A phenylalanine on a loop stood out at this site on the TfoX N-terminal domain-containing protein from Helicobacter. A designed nanobody surrounded its ring with both framework and CDR side chains. All structures and effects on binding described here came from computational prediction, with none measured in a laboratory.

Target sequence: MATSKEYKDYVLEQLQECAAGLSEGSNGRLESYTFSARKMFGEYCVYIQDSTSMQKPKALFLLCDECVFLKQYVCLDSLLEHCQKGKPYPGAKEWWIIDIDSKELLQEIITNLAPILCAKNAL

Starting nanobody: QWQLVESGGGLVQAGGSLRLSCTASGFPVSIAIVGWYRQTAGNEREWVAFIQPGGTPRYADSVKGRFTISRDNAKNTVYLQMNSLKPEDTAVYYCAALNWGIDRHSWGQGTPVTVSS

Folding the sequences together gives this model.
């Protein structure tokens, strides 16, 4: 049970490419979002931060056993209605399992979720 | 705020045993992944053992069969029983706790362990 550094780097690259490829977006720029990761106990959490903001990075994805997990935010219920679910670790609630290779899905997730996570009084 | 205090480190001869303790305050250990990292000079911290909120223990290959992690929820404390110690176990041992669901984590200050040959 672990997530490799190479997989984490791949996920970060996918996210950065997705943000860079959107020339138009909420408040004009998805390009202002940056992504980082923290490793703990063999797994990673991926964070999103608005580079124009003073707020600290917010958790976006949990990478466990080389799978991408997303908390079940209500704003995404319709988008992820048929998405598979799983527990990222024993004792956790179920999270959505995200296909990191689907650029369209990532784009929709970031567009809808990033403004909420990075808002001054975010969830 | 989440705080962790380690104790139990020291000097021990190879083949000996030590028991490390990590006492949490500000949160119940039962809601967190809690465990131990170790660090040698000039190297990155590496995880050694942790216990998940559901109670499942996990171990690094280098310590399996020699180390045992356990949790006492009443004392809000996690223990690392280290048996059959080797000189390569010499490190500063750090307790760490995290809960990904609420995006919280904490590190202890570290407790040195020296295993002499």
């Amino acid at each position: 049970m672990a997530t490799s550094k190479e997989y984490k780097d791949y996920v970060l690259e996918q996210l950065q490419e997705c943000a860079a490829g959107l020339s138009e977006g909420s408040n004009g720029r998805l390009e202002s979002y940056t992504f980082s990761a923290r490793k703990m106990f063999g797994e990673y959490c991926v964070y999103i931060q608005d580079s124009t903001s003073m707020q600290k990075p917010k958790a976006l994805f949990l990478l466990c056993d080389e799978c991408v997990f997303l908390k079940q935010y209500v704003c995404l219920d319709s988008l992820l209605e048929h998405c598979q679910k799983g527990k990222p670790y024993p004792g956790a609630k179920e999270w959505w399992i995200i296909d990191i290779d689907s650029k369209e899905l990532l784009q929709e997730i970031i567009t809808n979720l990033a403004p909420i996570l990075c808002a001054k009084n975010a969830l | 705020q989440w705080q962790l205090v380690e104790s139990g480190g020291g000097l021990v001869q190879a083949g000996g045993s030590l028991r490390l303790s990590c006492t949490a305050s500000g949160f119940p250990v039962s809601i967190a992944i809690v465990g131990w990292y170790r660090q040698t000079a000039g190297n990155e911290r590496e995880w050694v053992a942790f216990i998940q909120p559901g109670g499942t223990p996990r171990y690094a290959d280098s310590v399996k069969g020699r180390f045992t992690i356990s949790r006492d929820n009443a004392k809000n404390t996690v223990y690392l029983q280290m048996n059959s110690l080797k000189p390569e176990d010499t490190a500063v041992y750090y307790c760490a706790a995290l809960n990904w669901g609420i995006d919280r984590h904490s590190w202890g200050q570290g407790t040195p362990v020296t295993v002499s040959s």

Residues were numbered sequentially along each chain, not by an antibody scheme. The phenylalanine, target F41, touched nanobody I33, Y37, W47, F50, A96 and L98, while CDR3 extended over the neighbouring target M40. Each variant was made from and compared with the reference, the best design up to that point.

## Variant 1: V34F+D103P

With V34F+D103P, predicted binding was far weaker, and no reliable complex emerged. V34 in CDR1 had only grazed target F41, whereas D103 in CDR3 had hydrogen-bonded to target Y47 and rested against A59. Proline could not supply that bond and may have distorted the loop, but the bulky phenylalanine could also have been responsible.

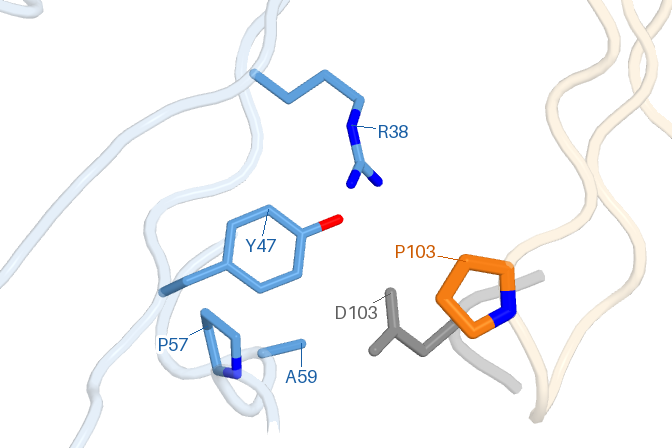
D103P is overlaid on the earlier pose near target R38, Y47 and A59, with the old side chain gray, the new one orange and target residues blue. Each close-up shows one of several predicted models, with close polar atoms joined by dashes; the text follows the consensus of the predictions, so the two can differ.

## Variant 2: V34L+G54A

V34L+G54A also made predicted binding much weaker, leaving the nanobody's placement uncertain. V34 had lain at the fringe of target F41, and G54 in CDR2 had just brushed target P90 and G91. Such light contacts did not explain the loss, though either larger residue might have strained the local fold.

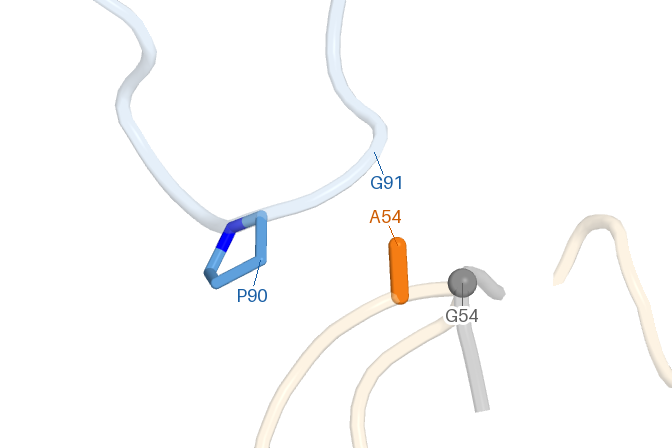
G54A is shown beside target P90 and G91.

## Variant 3: R58G+D103N

Predicted binding was weaker for R58G+D103N, with no dependable binding geometry. Glycine removed the CDR2 side chain that had touched target M1, while asparagine kept aspartate's shape near target Y47 but dropped its charge. The two effects could not be separated.

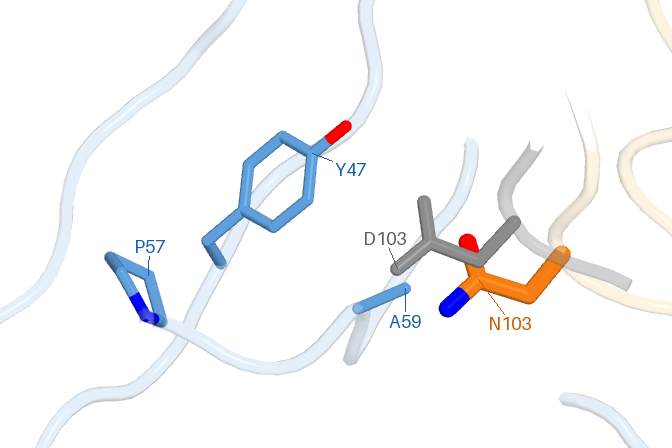
D103N appears with target Y47, P57 and A59.

## Variant 4: R58K+L98D

Combining R58K+L98D gave far weaker predicted binding and no trustworthy complex. Lysine preserved the positive charge at 58, but aspartate put a charge where CDR3's L98 had nestled against target M40 and F41. Burying a carboxylate is costly, which made L98D the likelier cause.

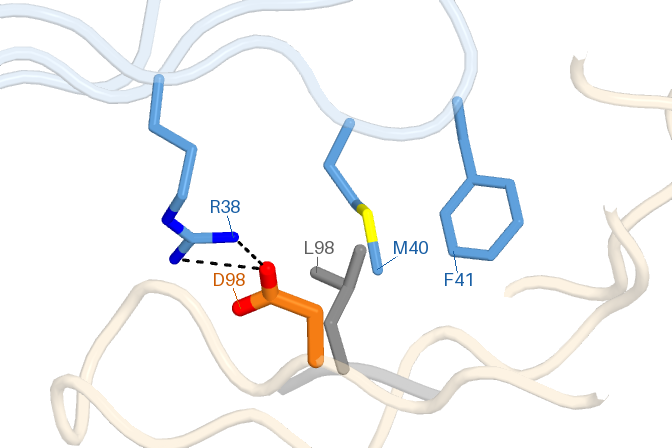
L98D is drawn with target R38, M40 and F41.

## Variant 5: W100V

After W100V, predicted binding was much weaker. The CDR3 tryptophan had spanned target M40, C45, L62 and Y89, and without it the nanobody could not be placed reliably. Valine, although hydrophobic, was probably too small to cover this patch.

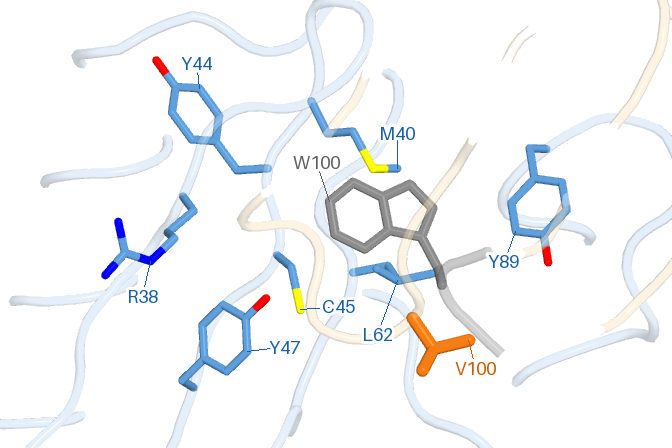
W100V is shown among target M40, C45, L62 and Y89.

## Variant 6: R58N

R58N left predicted binding about the same, and the reference stayed. Asparagine gave up the contact with target M1 without finding a stable partner, and nanobody I33 lost touch with target Y89. The arginine therefore seemed dispensable, strengthening suspicion of D103N and L98D in the earlier pairs.

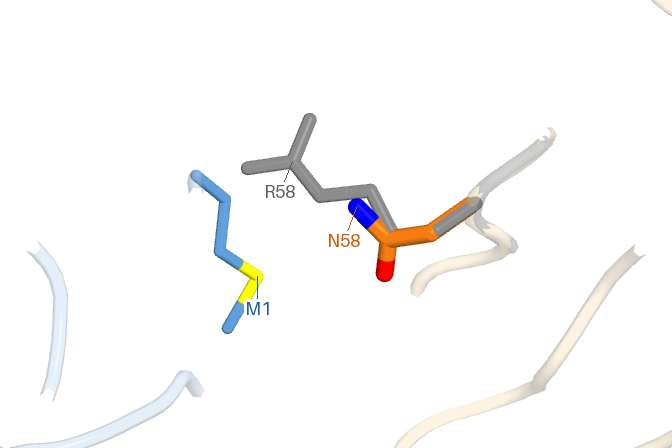
R58N appears near target M1.

## Variant 7: A96F

Predicted binding became far weaker with A96F, and no convincing pose remained. The alanine, at the base of CDR3, had sat directly against target F41. With other nanobody side chains already crowding that ring, there was probably no room for another phenyl group.

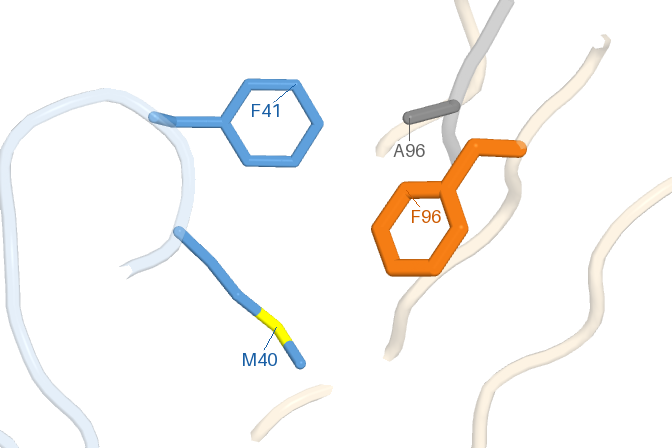
A96F is drawn beside target M40 and F41.

## Variant 8: F50L

F50L made little difference to predicted binding and was not kept. Leucine at this CDR2 position still lay against target F41, suggesting that a nonaromatic hydrophobe sufficed. Elsewhere, nanobody R58 gained a hydrogen bond to the target M1 backbone, and nanobody H105 stopped packing against target R38.

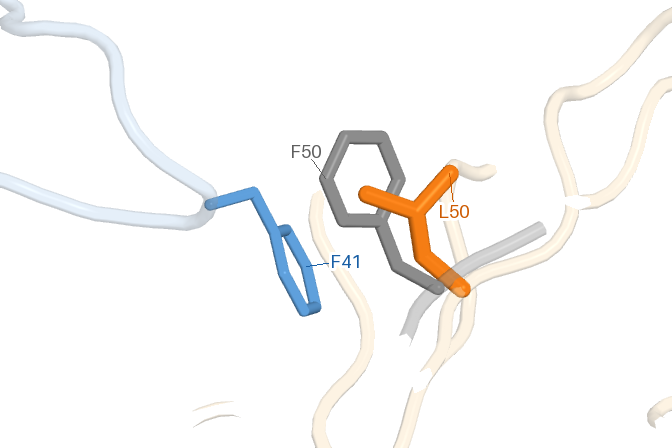
F50L is shown with target F41.

## Variant 9: W100F

With W100F, predicted binding was far weaker and the docking unresolved. Aromatic character alone apparently could not replace tryptophan against target M40, C45, L62 and Y89. As with valine, the likely problem was a side chain that offered less surface than the fused indole rings.

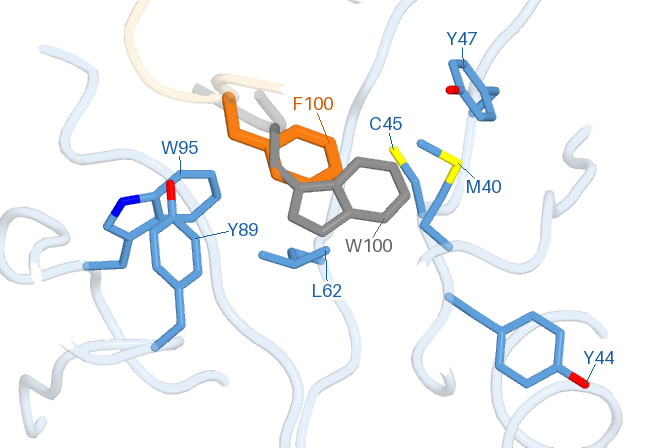
W100F appears among target M40, C45, L62 and Y89.

## Variant 10: G101E

G101E made predicted binding stronger, and this variant became the reference. Both glycine and glutamate at this CDR3 position used their backbone to hydrogen-bond to target K71, so direct contacts did not explain the gain. Attraction between the new negative charge and nearby target K71 and K93 was one possibility.

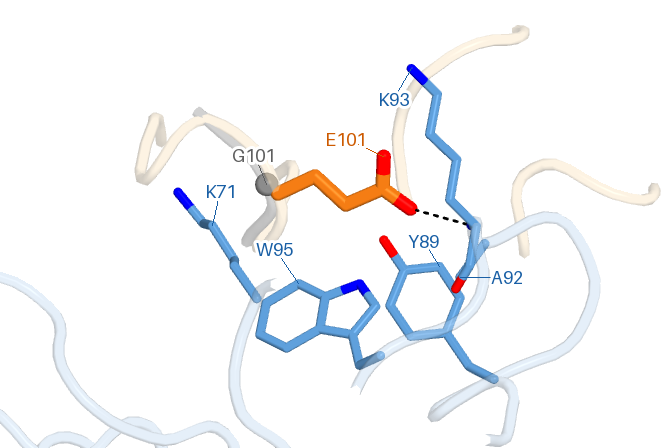
G101E is drawn with target K71, K93 and W95.

## Variant 11: L98M+W100L

For L98M+W100L, predicted binding was much weaker than for the new reference, and no credible complex formed. Methionine kept hydrophobic character where L98 had met target M40 and F41, while leucine shrank the side chain that had reached target L62 and Y89. The earlier replacements of tryptophan pointed toward W100L, without clearing L98M.

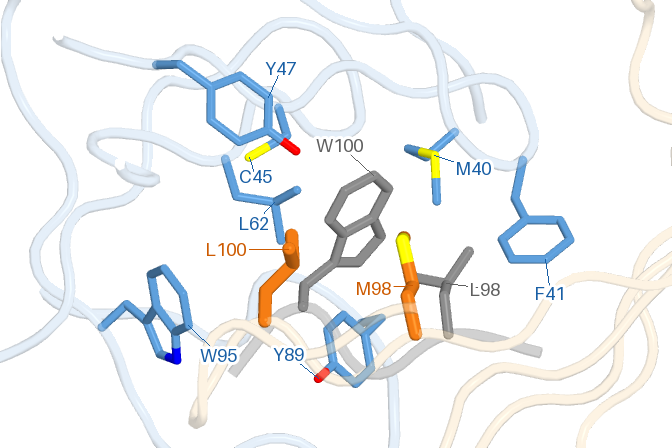
L98M+W100L is shown with target M40, F41, C45, L62 and Y89.

## Variant 12: Q52T+L98I

Predicted binding was stronger with Q52T+L98I, and both changes joined G101E in the reference. In CDR2, threonine kept glutamine's contact with target P90 and added a hydrogen bond to its backbone. Isoleucine, like leucine, fitted against target M40 and F41. The new bond or a snugger hydrophobic fit could have helped, but neither change was tested alone.

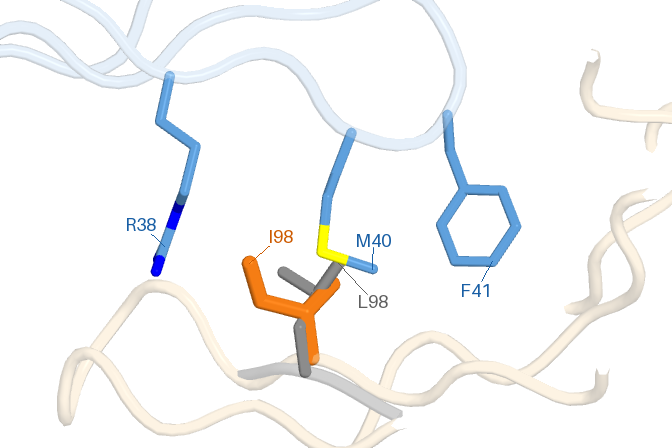
L98I appears beside target R38, M40 and F41.

## Variant 13: E101L

E101L led to far weaker predicted binding. In the current reference, E101 touched target K93 and W95 and hydrogen-bonded to the K93 backbone. Leucine kept the backbone bond to target K71 and packed against K71, K93 and W95, but the bond to K93 vanished, as did a salt bridge between nanobody D103 and target R38. Hydrophobic contact seemed a poor substitute for a carboxylate beside these lysines.

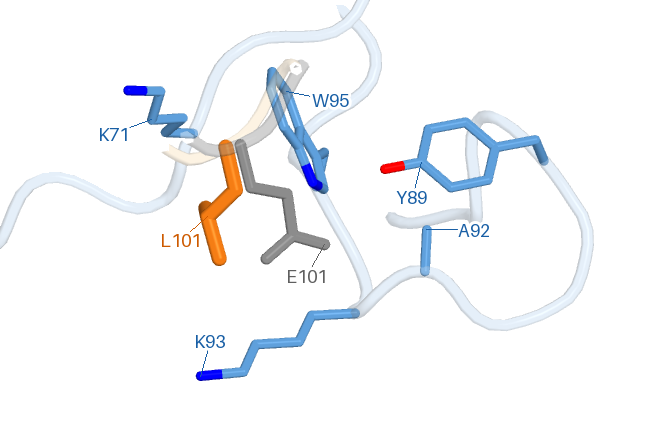
E101L is drawn among target K71, K93 and W95.

## Variant 14: I98D

Predicted binding was much weaker after I98D. Aspartate formed a salt bridge with target R38 and still touched M40, but no longer met F41. Nanobody T52 lost its hold on target P90, and W100 exchanged contact with target C45 for E43. The new ion pair apparently could not repay the disrupted packing, consistent with the earlier variant containing L98D.

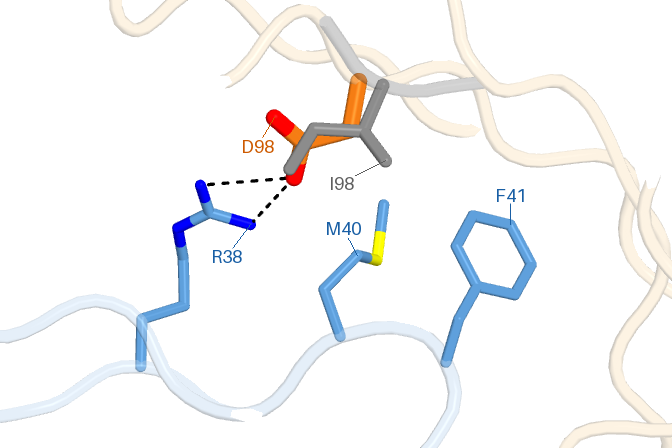
I98D is shown with target R38, M40 and F41.

## Variant 15: H105E

H105E produced stronger predicted binding and was carried into the reference. The CDR3 histidine had hydrogen-bonded to and leaned on target R38, whereas glutamate formed a salt bridge with it and touched M40. Nanobody D103 lost its bonds to target R38 and Y47, a trade that was apparently worthwhile. Unlike I98D, this change paired an acid with the arginine without sacrificing contact with target F41.

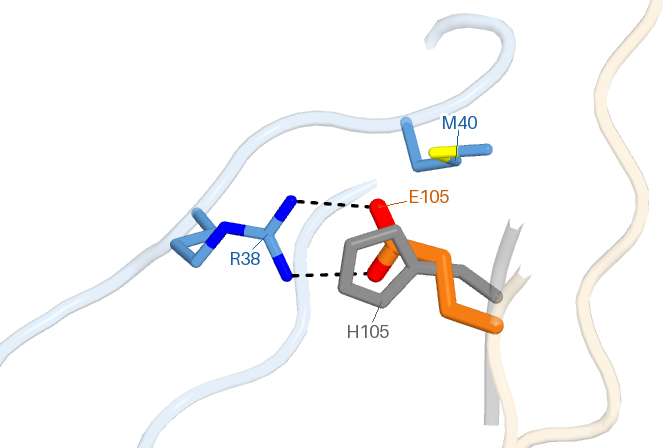
H105E appears next to target R38 and M40.

## Variant 16: T52N+I98N

With T52N+I98N, predicted binding was far weaker. N52 still touched target P90 but lacked the hydrogen bond to its backbone, and N98 kept target M40 but lost F41. Either loss could have mattered, and the second echoed the behaviour of aspartate, another polar residue, at 98.

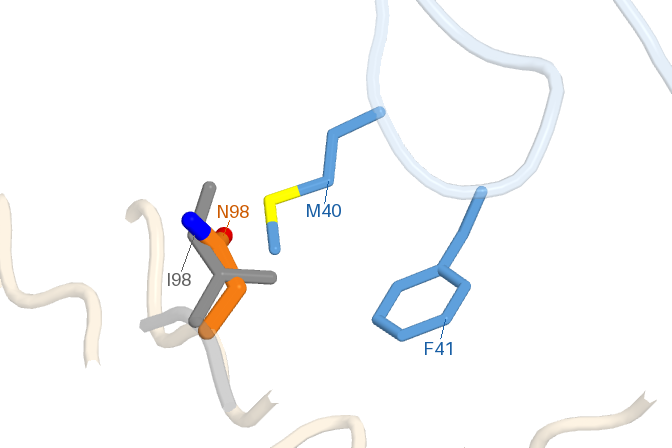
I98N is drawn beside target M40 and F41.

## What the predictions favored

The best design carried Q52T+L98I+G101E+H105E. Its predicted binding was far stronger than that of the starting nanobody, and its interface was modelled with confidence.

Final nanobody: QWQLVESGGGLVQAGGSLRLSCTASGFPVSIAIVGWYRQTAGNEREWVAFITPGGTPRYADSVKGRFTISRDNAKNTVYLQMNSLKPEDTAVYYCAAINWEIDRESWGQGTPVTVSS

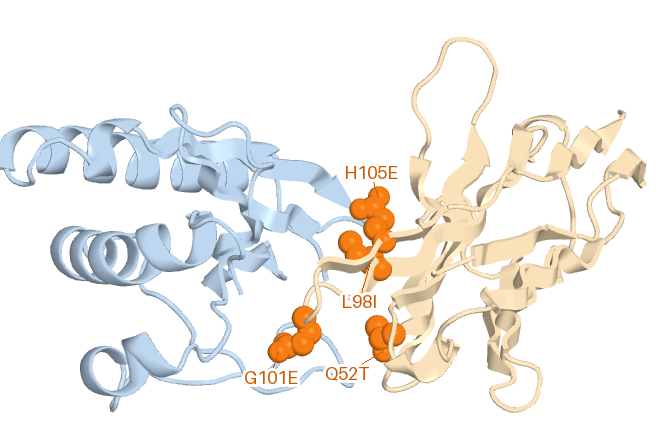
The whole final complex is shown with the target pale blue, the nanobody pale orange and side chains that differ from the start as orange spheres.

The predictions favored a closely fitted hydrophobic centre. Nanobody I33, Y37, W47, F50 and I98 enclosed target F41, with Y37 also hydrogen-bonding to its backbone, while I98, W100 and W107 covered target M40. Position 50 accepted leucine, 98 suited isoleucine or leucine, and 100 called for tryptophan over every smaller residue tried.

Around that centre, the favored design placed threonine at 52 against the target P90 backbone, glutamate at 101 near target K71, K93 and W95, and glutamate at 105 opposite target R38. The predictions argued against bulk at 96, polar residues at 98, a smaller side chain at 100 and leucine at 101. Larger residues at 34 were also suspect, although they were tried only alongside other changes.